Client: The target is a bacterial DUF4926 domain-containing protein.

Target sequence: MHALVALLGDVHARHFETGRSLRLRRGQIGTVVMTYDGTVVEVEFAGKDGRAYAILPVPASKLMILRDTPDYAVA

Starting nanobody, numbered sequentially: AVQLQASGGGFVQPGGSLRLSCAASGFTFIHGHIGWFRQAPGKEREFVSAILWNGGRTYYADSVKGRFTISRDNSKNTVYLQMNSLRAEDTATYYCAAGLVLPGEEKQKFYWGQGTQVTVSS

Predicted starting complex, target first:
Amino acid sequence: MHALVALLGDVHARHFETGRSLRLRRGQIGTVVMTYDGTVVEVEFAGKDGRAYAILPVPASKLMILRDTPDYAVA
Amino acid sequence: AVQLQASGGGFVQPGGSLRLSCAASGFTFIHGHIGWFRQAPGKEREFVSAILWNGGRTYYADSVKGRFTISRDNSKNTVYLQMNSLRAEDTATYYCAAGLVLPGEEKQKFYWGQGTQVTVSS
Repeated sequence: MHALVALLGDVHARHFETGRSLRLRRGQIGTVVMTYDGTVVEVEFAGKDGRAYAILPVPASKLMILRDTPDYAVA
Repeated sequence: AVQLQASGGGFVQPGGSLRLSCAASGFTFIHGHIGWFRQAPGKEREFVSAILWNGGRTYYADSVKGRFTISRDNSKNTVYLQMNSLRAEDTATYYCAAGLVLPGEEKQKFYWGQGTQVTVSS
């Protein structure tokens, strides 16, 4: 299971399949595909078709872990 | 300086195999991905395959899945593309390329090697 993250700030990247410059903006969501050390994370950004459009290392300080399911309280 | 040296191209019959190599130098291997693109005459360059330099996660274009295998040998700073079941439409110049964010830099860049010709002819 790969963690979802959101960018906390803008990041310059290159399109994975063309090399064309991209500006990734705060709020764009990616998937963690590798963790190198405690400070840098390789993140994959994919479109709705599931194809990666950017894959690059991002400082962990520029990422927020996302959760997409609630925890339910038990009575 | 980052340098990528592609080799291993040649002439092969349909159904045959070739193995391409890309020797990388000029950076410390920690982050990023490296892979292969190809361009046939009169066509746009297209993505073929890539591998994360560390960790080994691989990516393939749909047209080559099941036929091509990308791998790496970090002790030699080299990436390989094993191409099996070659078809005429695989004929192209194959380029090694890396998408890196070098130490001390903020922006990702693509670095390209010289091409190596693959010709699949019936």

Consultant: All structures and binding outcomes here are computed predictions, not measurements.

Client: Is N54Y+G99L a favourable change for binding?

Consultant: Yes, it is predicted to be favourable, and it becomes the running best. In CDR2, Y54 rests against target Y36, as the asparagine does. In CDR3, glycine has no steady contact, whereas L99 reaches target R14 and F16. Covering that aromatic ring with leucine plausibly helps, though neither swap is tested alone.

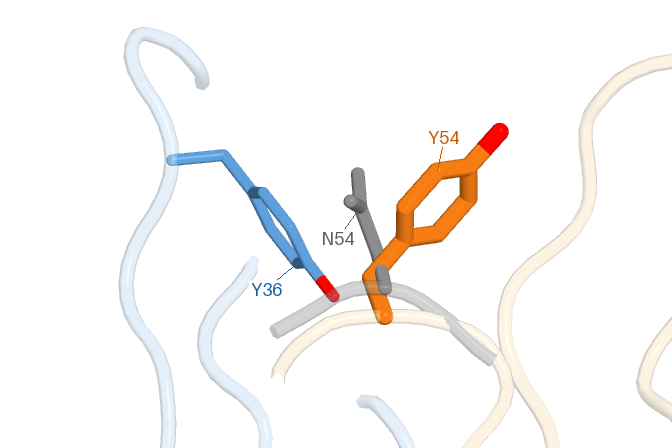
N54Y beside target Y36, with the old side chain gray, the new one orange and the target's residues blue. These views use one predicted model apiece and draw its polar contacts as dashes; the description keeps to bonds found in a majority of the models.

Client: What does G32K+Q108D do to binding?

Consultant: Predicted binding becomes far weaker, with no reliable pose. Binder Q108 hydrogen-bonds to the backbone of target R14 and I55; aspartate is shorter and lacks a side-chain donor. In CDR1, G32 only grazes target E42, and lysine may not fit despite its complementary charge.

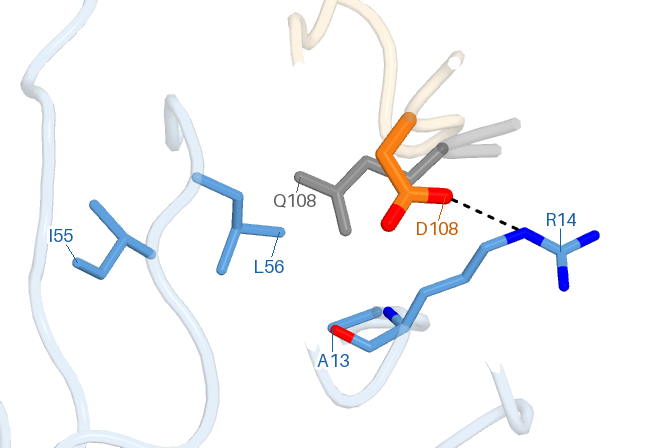
Q108D with target A13, R14, I55 and L56.

Client: Does K107P+F110Y improve on the running best?

Consultant: No, modelled binding declines sharply, and no dependable complex emerges. In CDR3, K107 lies against target H12, and F110 against target R14 and G19. Proline may distort the loop, or tyrosine's hydroxyl may lack room.

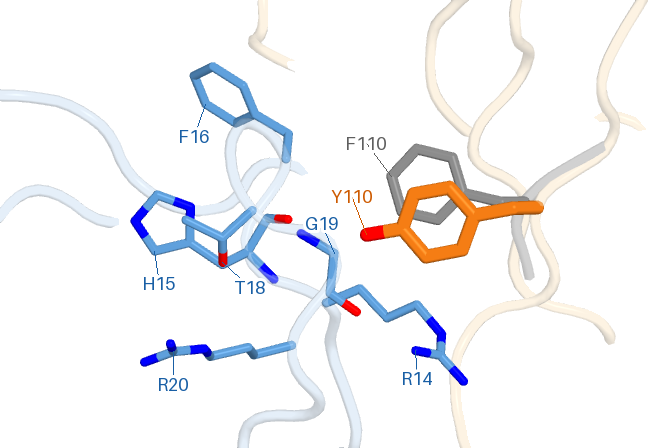
F110Y, overlaid on the earlier pose, near target R14, F16 and G19.

Client: Does L52Q+Y59K gain or lose affinity?

Consultant: It loses predicted affinity, despite new polar contacts in CDR2. Q52 keeps leucine's contact with target E42 and adds hydrogen bonds to it and target Y36. K59 trades tyrosine's hydrogen bond to target E44 for a salt bridge. However, packing against target E44 and A52 goes, as does a backbone hydrogen bond from binder Q108 to target R14. The new bonds may not repay stripping water from these polar groups.

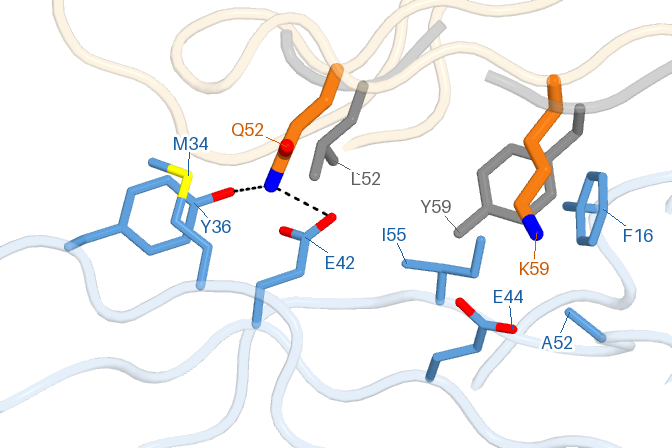
L52Q+Y59K with target F16, Y36, E42, E44 and I55.

Client: If we make G55A+K107S, do we lose affinity?

Consultant: Yes, computed affinity falls. In CDR2, A55 settles against target M34, which glycine only brushes, but the short S107 hardly reaches target H12. Binder H31, R57 and Y59 also lose packing against target Y36, V33 and E44 respectively, which may outweigh the added methyl's contact.

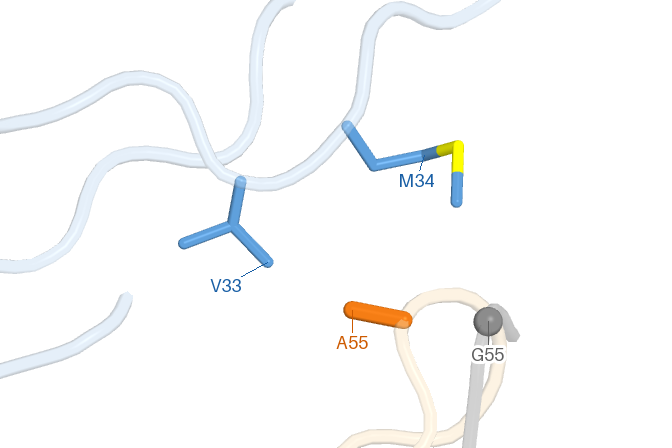
G55A beside target V33 and M34.

Client: Is Q108Y+F110V favourable?

Consultant: No, it is predicted to be strongly unfavourable, leaving the pose uncertain. Tyrosine probably cannot copy glutamine's bonds to the target backbone, and valine offers less surface than phenylalanine to target R14 and G19.

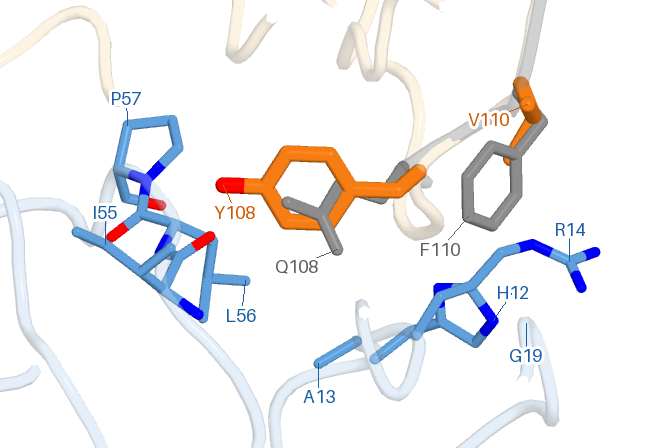
Q108Y+F110V, overlaid on the earlier pose, near target R14, G19 and I55.

Client: What consequence does Y54N+Y59F have?

Consultant: Essentially none: expected binding is about the same, so the running best stays. Binder position 54 shifts its contact from target Y36 to M34. F59 keeps target F16 and I55 but loses A52 and E44, hydrogen bond included, while binder R57 leaves target V33. Unless the swaps offset each other, the ring at 59 seems to matter more than its hydroxyl.

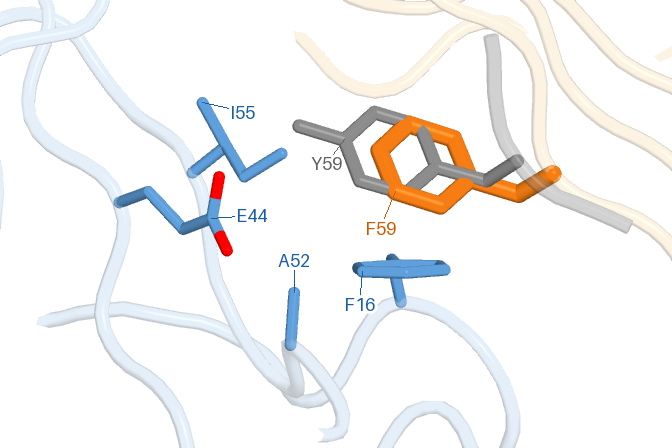
Y59F with target F16, E44, A52 and I55.

Client: Does Y59I+Q108D bind better than the running best?

Consultant: No, predicted binding drops steeply, without a trustworthy pose. Isoleucine removes the ring lying against target F16 and I55, and aspartate removes the amide that bonds to the target backbone. Either loss could be responsible.

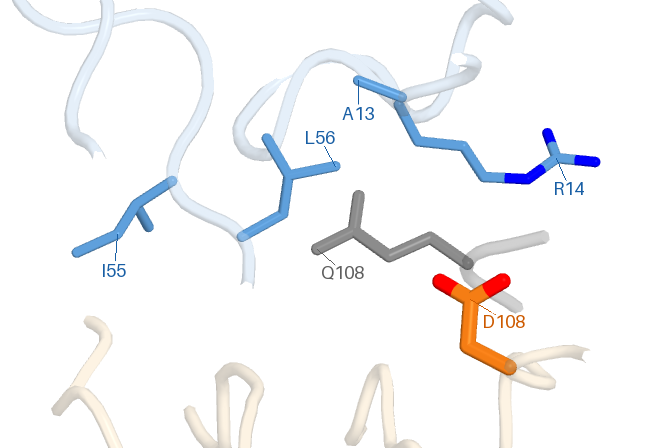
Q108D, overlaid on the earlier pose, near target R14 and I55.

Client: Tell me whether Y59P+K107T gains or loses affinity.

Consultant: It loses a great deal in the prediction, and its placement is unresolved. Proline may disturb the CDR2 backbone as well as removing the ring, while threonine may be too short to replace lysine against target H12.

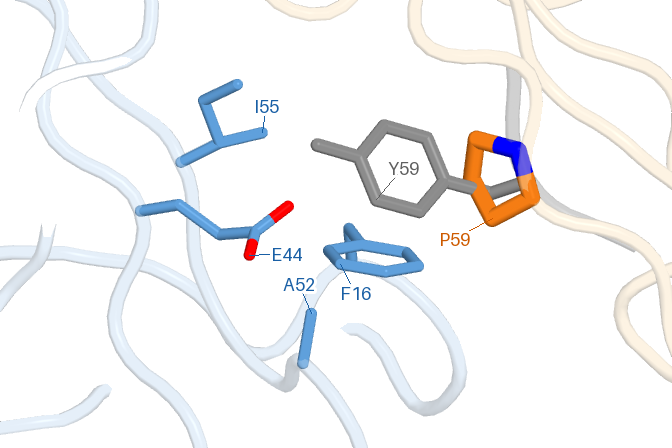
Y59P, overlaid on the earlier pose, near target F16, E44 and I55.

Client: Do we lose affinity with R57I+Y59F?

Consultant: Yes, modelled affinity falls heavily, with no convincing complex. Binder R57 touches target V33 and forms a salt bridge with target E44. These swaps remove both that charge and the hydroxyl bonding to the same carboxylate. Y59F appears tolerated alongside Y54N, so I suspect the missing arginine, or the double loss.

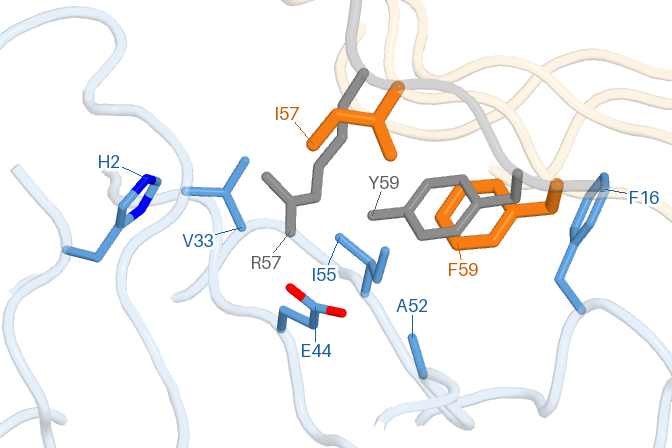
R57I+Y59F with target F16, V33, E44 and I55.

Client: Would you call R57N+L99W favourable?

Consultant: No, it is computed to be very unfavourable, and no pose is credible. Asparagine cannot keep the salt bridge to target E44, and tryptophan may overfill leucine's place between target R14 and F16.

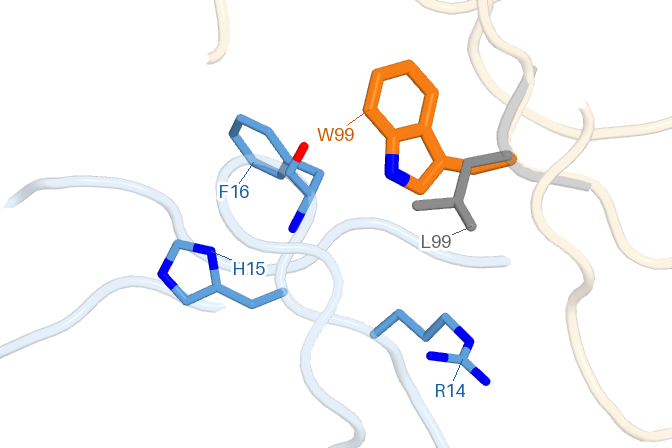
L99W, overlaid on the earlier pose, near target R14, H15 and F16.

Client: How does H33L+V101D affect binding?

Consultant: Predicted binding becomes much stronger, and both swaps join the running best. In CDR1, L33 touches target F16 and I55, where histidine in the preceding design touches only I55. Leucine plausibly suits this nonpolar patch better. In CDR3, D101 lies against target P57 just as valine does, so the contacts show no role for its charge. Binder R57 also gains packing against target E44. Neither swap can take sole credit.

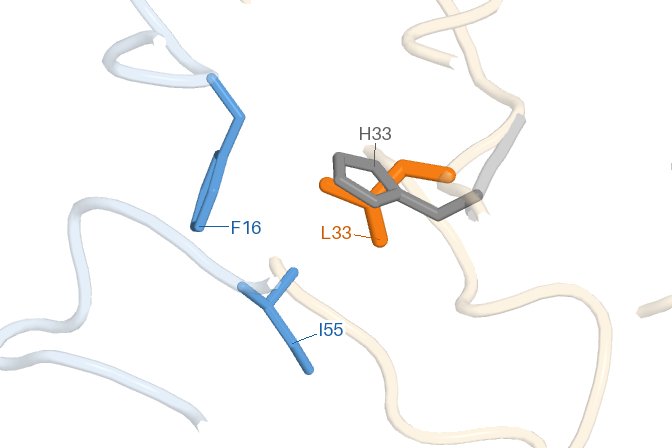
H33L beside target F16 and I55.

Client: Compared with the running best, does L99N+D101P improve binding?

Consultant: No, expected binding declines greatly, with no settled pose. Asparagine puts a polar amide where leucine covers target R14 and F16, and proline may bend CDR3 away from target P57.

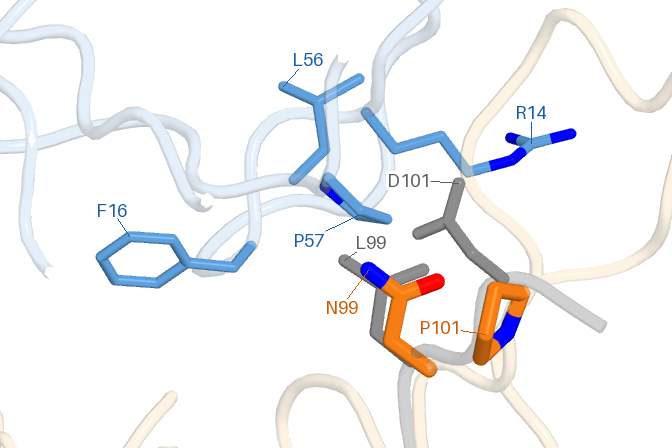
L99N+D101P, overlaid on the earlier pose, near target R14, F16 and P57.

Client: Is affinity gained or lost with Y59S+K107G?

Consultant: Much of the predicted affinity is lost, and the binder cannot be placed reliably. Both side chains shrink, presumably uncovering target F16 and I55 at one site and target H12 at the other. Glycine may also loosen CDR3.

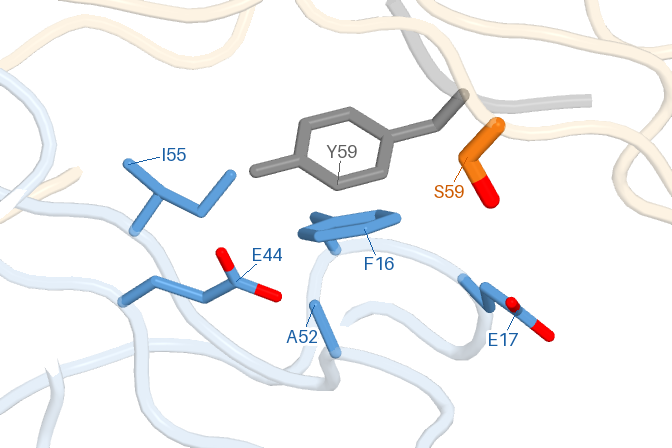
Y59S with target F16, E44, A52 and I55.

Client: If we make L33F+D101E, does affinity fall?

Consultant: Yes, computed affinity falls a long way. F33 keeps target F16 but loses I55, E101 still meets target P57, and binder R57 loses its packing against target E44. The larger side chains may spoil a close fit, though such modest contact changes hardly explain so large a drop.

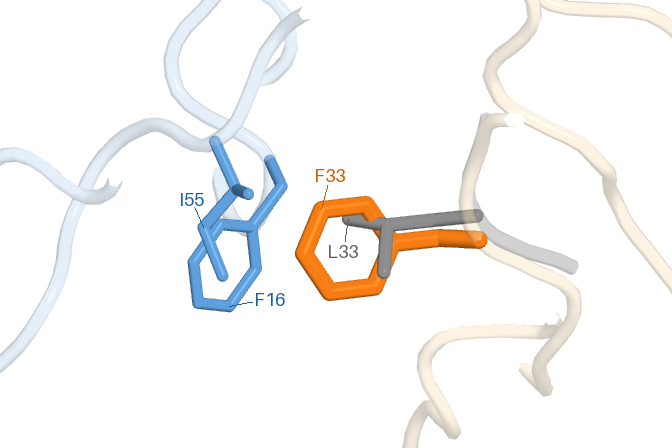
L33F beside target F16 and I55.

Client: Is Y59F+L99W a favourable change?

Consultant: No, the prediction is highly unfavourable and gives no firm pose. F59 cannot hydrogen-bond to target E44, but that seems tolerable alongside Y54N. Tryptophan crowding target R14 and F16 is therefore the likelier cause, though it is never tested alone.

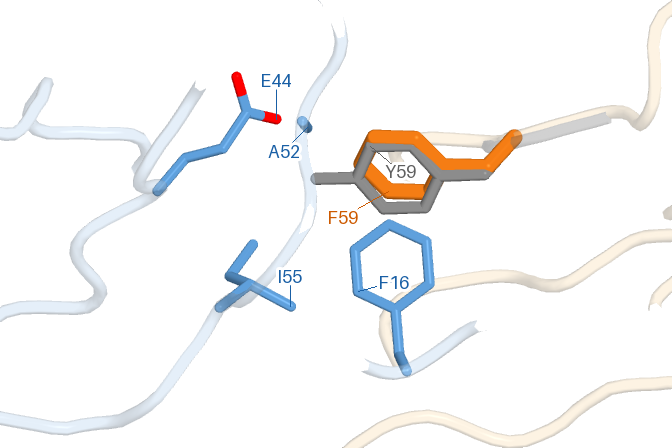
Y59F, overlaid on the earlier pose, near target F16, E44 and I55.

Client: Which design is best overall?

Consultant: The one carrying H33L+N54Y+G99L+V101D. It is predicted to bind far better than the start, with moderate confidence in its interface.

Final sequence: AVQLQASGGGFVQPGGSLRLSCAASGFTFIHGLIGWFRQAPGKEREFVSAILWYGGRTYYADSVKGRFTISRDNSKNTVYLQMNSLRAEDTATYYCAALLDLPGEEKQKFYWGQGTQVTVSS

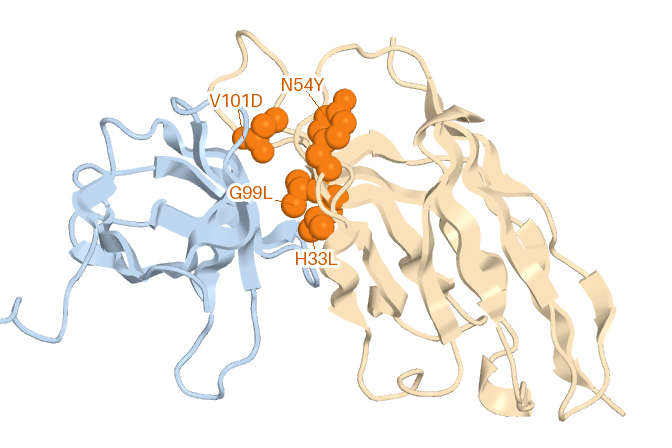
The final complex, with the target pale blue, the binder pale orange and side chains differing from the start as orange spheres.

Client: What does this target want from a binder?

Consultant: The predictions favour close nonpolar packing around target F16 and I55, from binder leucines at 33 and 99 and an aromatic ring at 59. They also favour keeping binder R57 paired with target E44, Q108 bonded to the backbone of target R14 and I55, K107 against target H12, and F110 against target R14 and G19. Binder position 54 seems to accept tyrosine or asparagine, and aspartate is accommodated at 101.

They disfavour bulky rings at binder positions 33 and 99, prolines at the interface, nonaromatic residues at 59, shorter side chains at 57 or 107, and replacing Q108 or F110. Because the swaps all come in pairs, each single-position preference remains an inference.